# Design review: a nanobody against a death-on-curing family toxin

The starting design was a nanobody modelled with all three CDR loops against a largely helical face of its target, a type II toxin-antitoxin system death-on-curing family toxin from a Chloroflexota bacterium.

Target sequence: MAIYLTALDVEALHVFVMERTGNAPASLRDRALLESAVMRPQMAVHYANADLLAQCALLAVGISQAQAFVDGNKRTAFIAADVFLRANGCLFTEDPLEMARRLEAVASRGGSEEETTAGFAQCLRANVILSQFG

Starting nanobody: QVQLVESGGGLVQAGGSLRLSCAASGFTFSSHFMHWYRQAPGKEREWVAAIFVDGSSTHYADSVKGRFTISRDNAKNTVYLQMNSLKPEDTAVYYCNVWIYDEGFKLDDYWGQGTQVTVSS

Co-folded model of the target and the binder:
């Protein structure tokens, strides 16, 4: 069973993201949207047998597109995906900034949420390895 | 500067209990994920438990589930590991660990120096 982030965990990551980019933490616009986003991976396992990388893509798209924060949603989505993968024994094969750019490029194509999620999952499958220690 | 200092290790008979503490400084403790790892002689370091920012979000290695409990006290910047029903195979150096993003947004590990736990038969 995978290890999952809660809404409180993602809020903490958002504070970190905003601090490191020189901004005050943005208020949480809608906690229910965030709670829905963090539950998507577990729901997809139950209803669709989603593998770990599909779950990661659902988490990232959920956070990014839910717009639960006033600002910083895309970077928070990337950081949450990074933490989720590491907690579950996976690492990006490339530099974190390059991975963030690849994931943003998928999101910018303007497809449906389902198409964006599939694109994220495909990007992850090409760029993630198993971690020996994590 | 990030510092993690473990304490509470010692010698205990099988079936006994110990409570480990890890005092943290140099980062905003309440907003970070905390972990316990252990390393037995001649073996690789292995993950034991994690506690996330939501203090009810706790995770355990199968070998310790039901026997070990991780908790945190954000007012004291301290994470704990309550170890019950100890077995000789729990003998190891126990390490506290935190994940912190560096200035380039790379997720790095920070480790304490460890505390020895020895469980006698």
């Amino acid at each position: 069973m995978a290890i999952y982030l809660t809404a409180l965990d993602v809020e903490a990551l958002h504070v970190f993201v905003m601090e490191r980019t020189g901004n005050a933490p943005a208020s949480l616009r809608d906690r229910a949207l965030l709670e829905s986003a963090v539950m998507r991976p577990q729901m997809a396992v139950h209803y669709a047998n989603a593998d770990l990388l599909a779950q990661c893509a659902l988490l990232a798209v959920g956070i990014s597109q839910a717009q639960a924060f006033v600002d910083g949603n895309k970077r928070t989505a990337f950081i949450a995906a990074d933490v989720f993968l590491r907690a579950n024994g996976c690492l990006f094969t490339e530099d974190p900034l390059e991975m963030a750019r690849r994931l943003e490029a998928v999101a910018s194509r303007g497809g449906s949420e389902e198409e964006t999620t599939a694109g994220f999952a495909q990007c992850l499958r090409a760029n993630v390895i198993l971690s020996q220690f994590g | 500067q990030v510092q993690l200092v473990e304490s509470g290790g010692g010698l205990v008979q099988a079936g006994g209990s110990l409570r480990l503490s890890c005092a943290a400084s140099g980062f905003t403790f309440s907003s970070h994920f905390m972990h316990w790892y252990r390393q037995a002689p001649g073996k690789e370091r292995e993950w034991v438990a994690a506690i996330f920012v939501d203090g009810s979000s706790t995770h355990y290695a199968d070998s310790v589930k039901g026997r070990f409990t991780i908790s945190r006290d954000n007012a004291k910047n301290t994470v704990y590991l309550q170890m019950n029903s100890l077995k000789p195979e729990d003998t190891a150096v126990y390490y506290c660990n935190v994940w912190i993003y560096d200035e380039g947004f790379k997720l790095d590990d920070y480790w304490g120096q460890g505390t020895q736990v020895t469980v006698s038969s």

Numbering is sequential along each chain and follows no antibody scheme. All structures and binding effects here were computed, not measured in a laboratory.

In CDR2, F52, V53, D54 and H59 covered the target's N-terminal stretch from I3 to A12, while CDR1's F33 lay against target L5, D9 and V83. In CDR3, Y101 and F105 met target F16 and R20, and W99, L107 and D109 gathered around target R86. Each round mutated the incumbent, the best design up to that point.

## 1. F52N/F105Q

F52N/F105Q was predicted to be damaging. F52 had rested on target I3, L5 and D9, and F105 on target F16 and R20. The variant could not be placed reliably. Small amides probably replaced the aromatic packing poorly, though neither mutation was isolated.

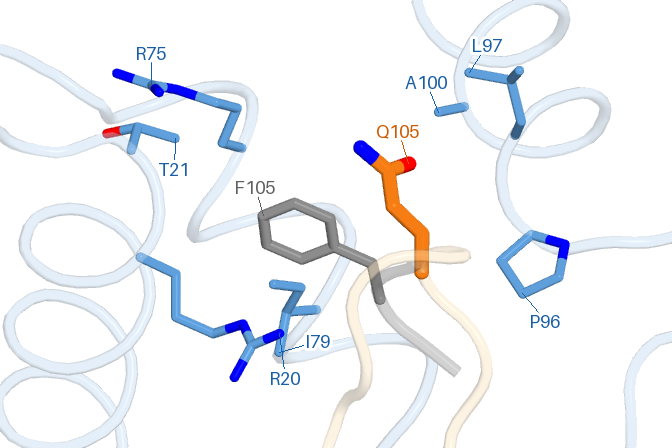
F105Q near target R20, T21 and I79, with the old side chain gray, the new one orange and target residues blue. The close-ups each come from a single predicted structure, whose polar contacts are dashed; the text counts only contacts that most of the models share.

## 2. V53L

The prediction for V53L was damaging. V53 had touched target A12 and hydrogen-bonded through its backbone to target D9. With no dependable model of the complex, the cost of this conservative change went unexplained.

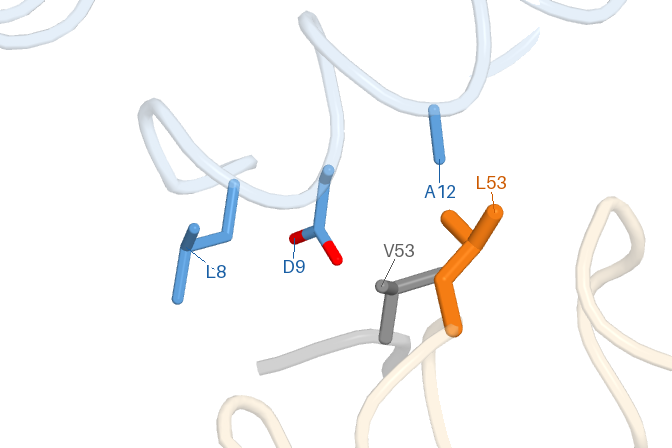
V53L beside target L8, D9 and A12.

## 3. V53M/I100L

Together, V53M/I100L were predicted to be damaging. Methionine put a longer, more flexible chain at the contact with target A12, whereas I100 had made no lasting contact. The variant's placement was uncertain, and either mutation could have been responsible.

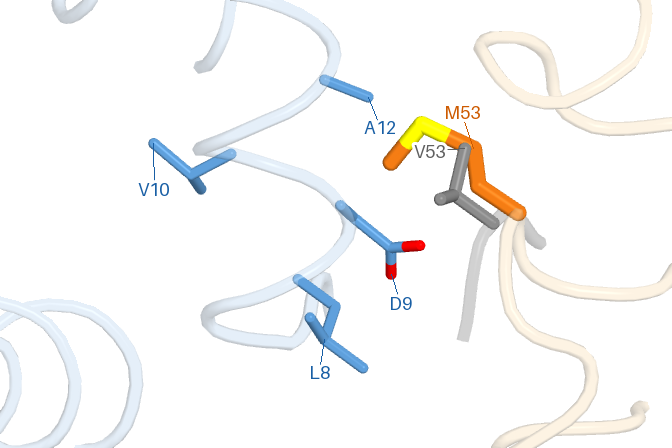
V53M laid onto the earlier pose, near target D9 and A12.

## 4. S57N

S57N was predicted to be strongly advantageous and gave a new incumbent. Serine had only grazed target Y4, T6 and D9. Asparagine hydrogen-bonded to the target's Y4 backbone and to D9, and packed against T6. Its longer amide apparently reached polar partners that serine could not, outweighing the loss of framework W47's contact with target I3.

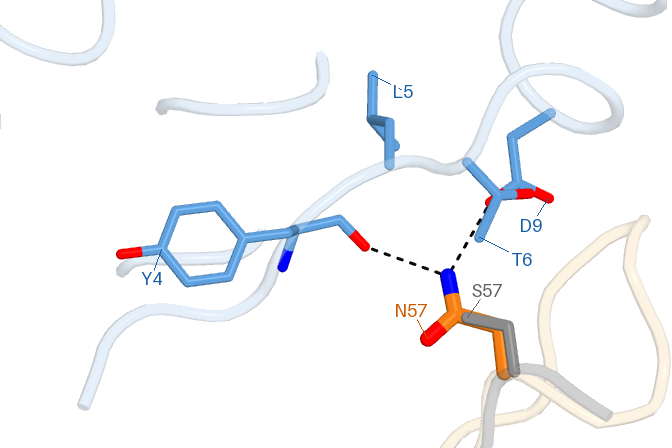
S57N with target Y4, T6 and D9.

## 5. H59Q

H59Q came out as severely damaging in the prediction. Histidine had leaned on target I3, and the glutamine variant had no reliable binding position. A flat ring may cover that hydrophobic side chain better than a flexible amide does.

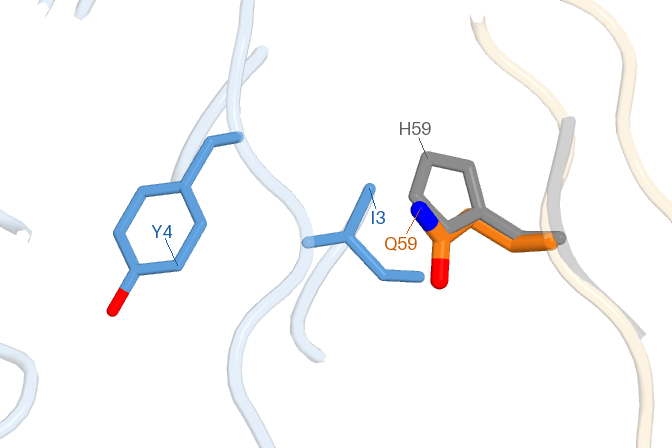
H59Q next to target I3 and Y4.

## 6. F52S/D54E

F52S/D54E was predicted to be very damaging. Serine removed the ring covering target I3, L5 and D9. Glutamate lengthened a residue that had hydrogen-bonded to target T6 and touched target L8. Either could have disturbed CDR2, but no trustworthy structure emerged to show how.

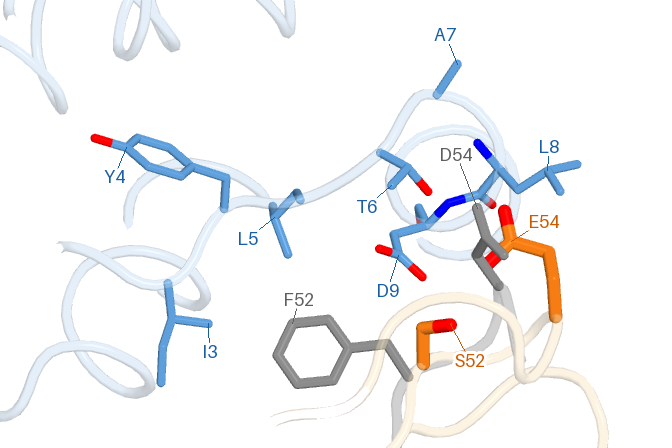
F52S/D54E overlaid on the earlier pose, along target I3 to D9.

## 7. Y101W

Modelling found Y101W damaging. Tryptophan kept tyrosine's packing against target F16, I79 and V83 and its hydrogen bonds to target R20 and D82, and also reached target L13. These contacts did not explain the setback, although the larger ring may have fitted less comfortably.

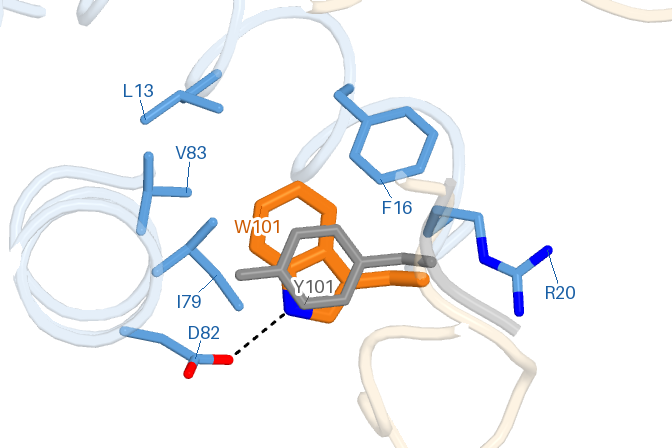
Y101W among target L13, F16, I79, D82 and V83.

## 8. F33H/F105L

The pair F33H/F105L was predicted to be highly damaging. F33 had contacted target L5, D9 and V83, and F105 had lain along target R20. The new arrangement was unresolved. Polar histidine plausibly suited the mostly hydrophobic patch less well, but losing the F105 ring may also have mattered.

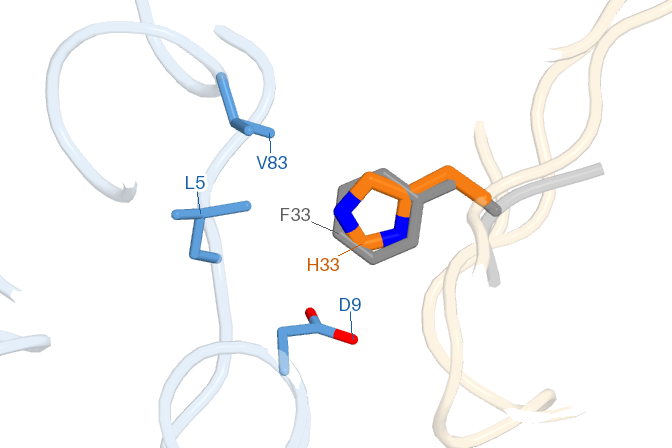
F33H facing target L5, D9 and V83.

## 9. L107F

L107F was computed to be damaging. Phenylalanine spread across target D82, V83 and R86, but lost leucine's backbone hydrogen bond to R86. Binder D109 also lost its salt bridge to that arginine, and Y101 its contact with target V83. The added bulk seemed to cost more in neighbouring interactions than it gained in packing.

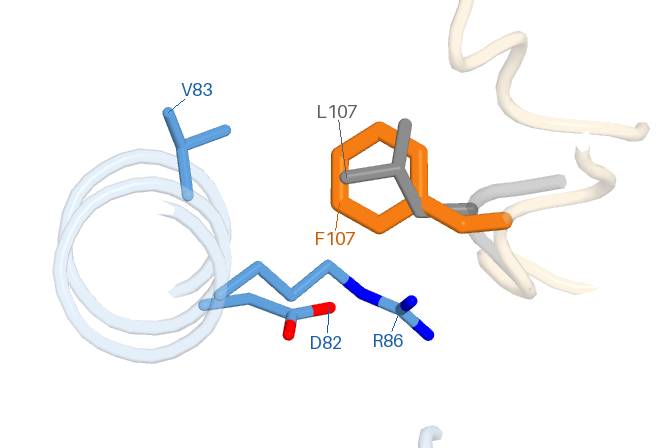
L107F against target D82, V83 and R86.

## 10. F33I/L107V

F33I/L107V was predicted to be severely damaging. I33 left target L5 and D9 and scarcely reached target V83, while V107 touched target R86 without the backbone hydrogen bond. Binder D102 and F105 both lost target R20. New contacts from H32 to target F16 and F105 to target I79 evidently did not compensate for the smaller side chains.

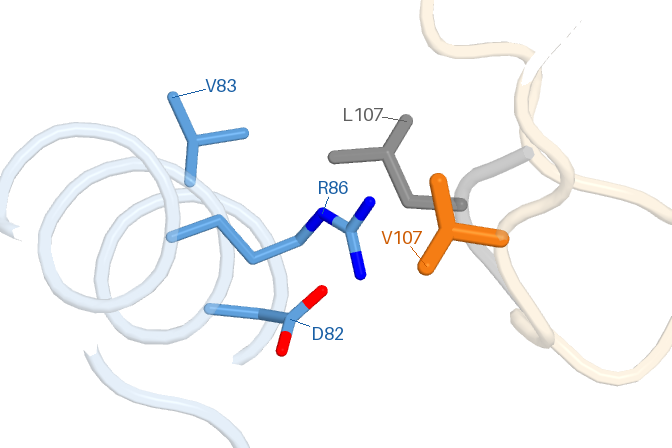
L107V beside target D82, V83 and R86.

## 11. F52Y/Y101R

For F52Y/Y101R, the predicted effect was very damaging. Tyrosine added a hydroxyl to the ring by target I3, L5 and D9, and arginine brought charge to the position facing target F16, I79 and V83. No convincing complex formed in the model. Polarity on these largely hydrophobic surfaces was a plausible cause.

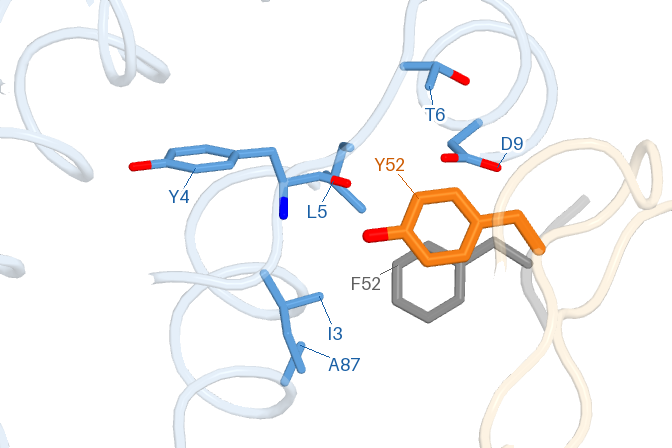
F52Y superimposed on the earlier pose, near target I3, L5 and D9.

## 12. S31F

S31F was predicted to be advantageous and joined S57N in the incumbent. Serine had merely brushed target A12, whereas phenylalanine packed against target V15. The ring probably helped by extending hydrophobic coverage along the helix.

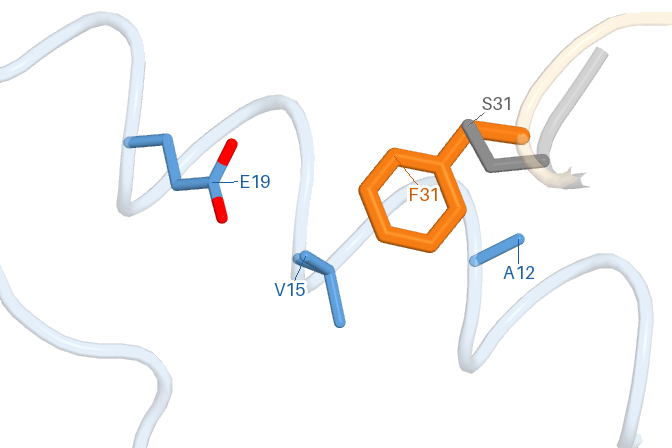
S31F near target A12, V15 and E19.

## 13. F52Y/H59D

The model rated F52Y/H59D highly damaging. Both original residues had touched target I3, and the variant could not be positioned with confidence. A carboxylate would be a poor partner for isoleucine, but F52Y had also featured in round 11, so blame could not be assigned.

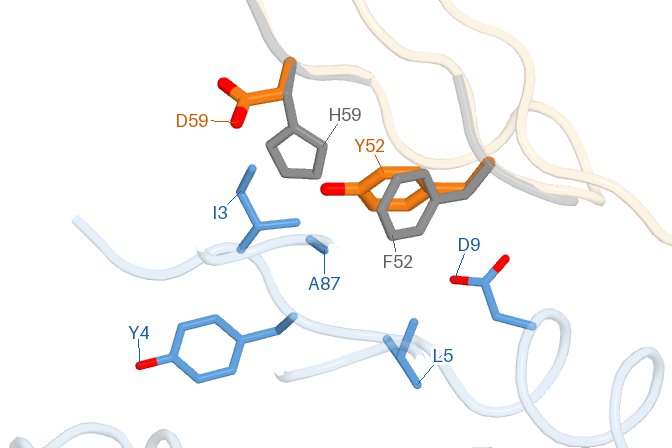
F52Y/H59D laid onto the earlier pose, by target I3, Y4, L5 and D9.

## 14. H32S/Y101F

H32S/Y101F was predicted to be advantageous, and both mutations were kept. Position 32 had no stable contact before or after. F101 gave up the hydrogen bond to target D82 and sat among target L13, F16, I79 and V83. Binder F31 gained target F16 and E19, F33 exchanged target L5 and D9 for L13, and D102 lost its backbone bond to target R20. Better hydrophobic seating may have outweighed the lost bonds, though neither mutation could be credited alone.

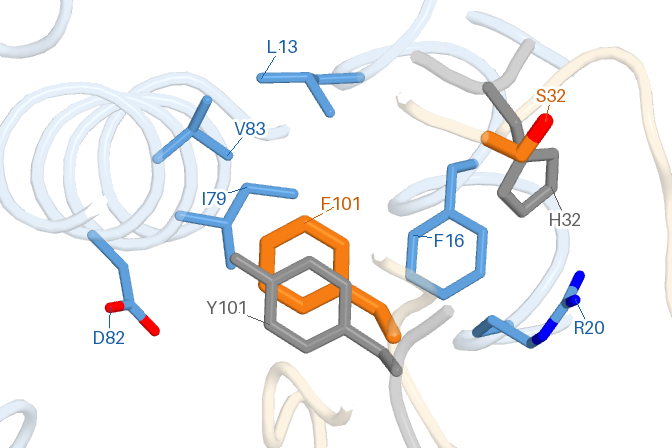
H32S/Y101F with target L13, F16, I79, D82 and V83.

## 15. V53L/G55P

The combination V53L/G55P was computed to be advantageous and entered the incumbent. L53 kept the backbone bond to target D9 and reached target L13 as well as A12. P55 made no steady contact but may have stiffened the loop. Since V53L alone had been damaging in round 2, leucine's value apparently depended on the proline or on mutations adopted in between.

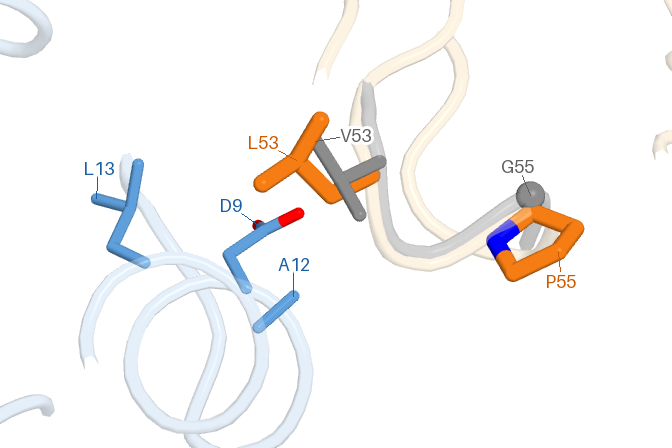
V53L/G55P beside target D9, A12 and L13.

## 16. D54K/L107P

D54K/L107P was predicted to be severely damaging. Lysine removed a like-charge pairing with target D9 but forfeited the hydrogen bond to target T6. Proline, which has no backbone NH, lost the bond to target R86, and D109's salt bridge went too. These losses probably outweighed both the charge relief and W47's renewed contact with target I3.

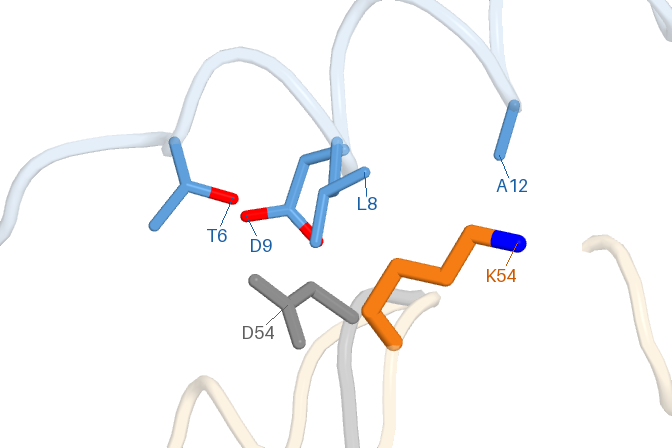
D54K near target T6, L8 and D9.

## 17. K106G

K106G was predicted to be tolerated, with essentially no change, and the incumbent kept its lysine. That side chain had rested on target P96, which glycine hardly reached, suggesting that the contact contributed little.

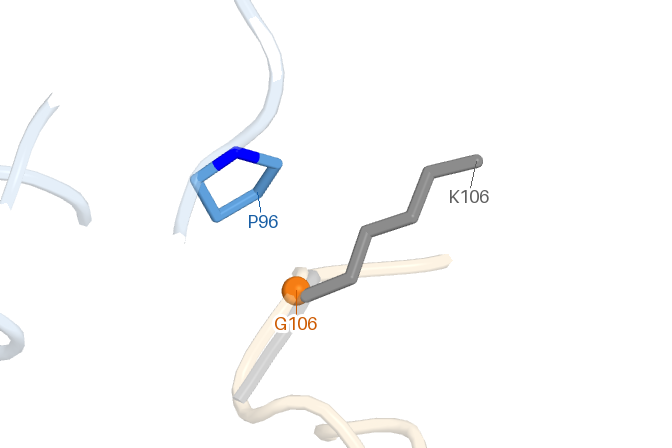
K106G next to target P96.

## 18. L53G

Prediction marked L53G as damaging. Glycine retained the backbone bond to target D9 but lost the packing on target A12 and L13. Binder D54 shifted its packing from target D9 to T6, and E103 gained a salt bridge to target R20. Neither appeared to make up for the missing hydrophobic side chain.

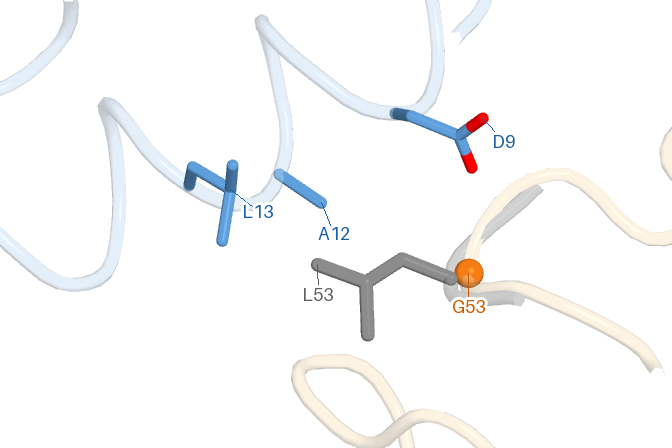
L53G with target D9, A12 and L13.

## The final design and what the target favors

The best design came from round 15 and carried S31F/H32S/V53L/G55P/S57N/Y101F. It was predicted to be far better than the starting nanobody, with a confidently modelled interface.

Final nanobody: QVQLVESGGGLVQAGGSLRLSCAASGFTFSFSFMHWYRQAPGKEREWVAAIFLDPSNTHYADSVKGRFTISRDNAKNTVYLQMNSLKPEDTAVYYCNVWIFDEGFKLDDYWGQGTQVTVSS

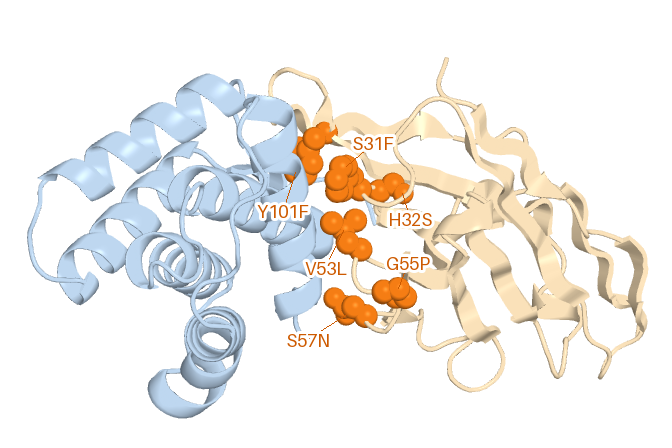
The final complex, with the target pale blue, the binder pale orange and side chains that differ from the start as orange spheres.

At the target's N-terminus, the predictions favor precise polar contacts from CDR2: N57 to target Y4 and D9, D54 to target T6, and the backbone of positions 53 and 54 to target D9. Beside these, they favor the rings of F52 and H59 over target I3.

Across the helices, they favor phenylalanine at binder positions 31, 33, 101 and 105, covering target L13, V15, F16, I79 and V83, and leucine at 53 when accompanied by P55. At target R86, they favor L107 with its backbone bond and the D109 salt bridge, while the K106 side chain appears dispensable.

The predictions disfavor extra bulk at binder positions 101 and 107, glycine at 53 and glutamine at 59. On the less certain evidence of paired mutations, they also disfavor smaller or more polar replacements for F33, F52 and F105, and charge at 101.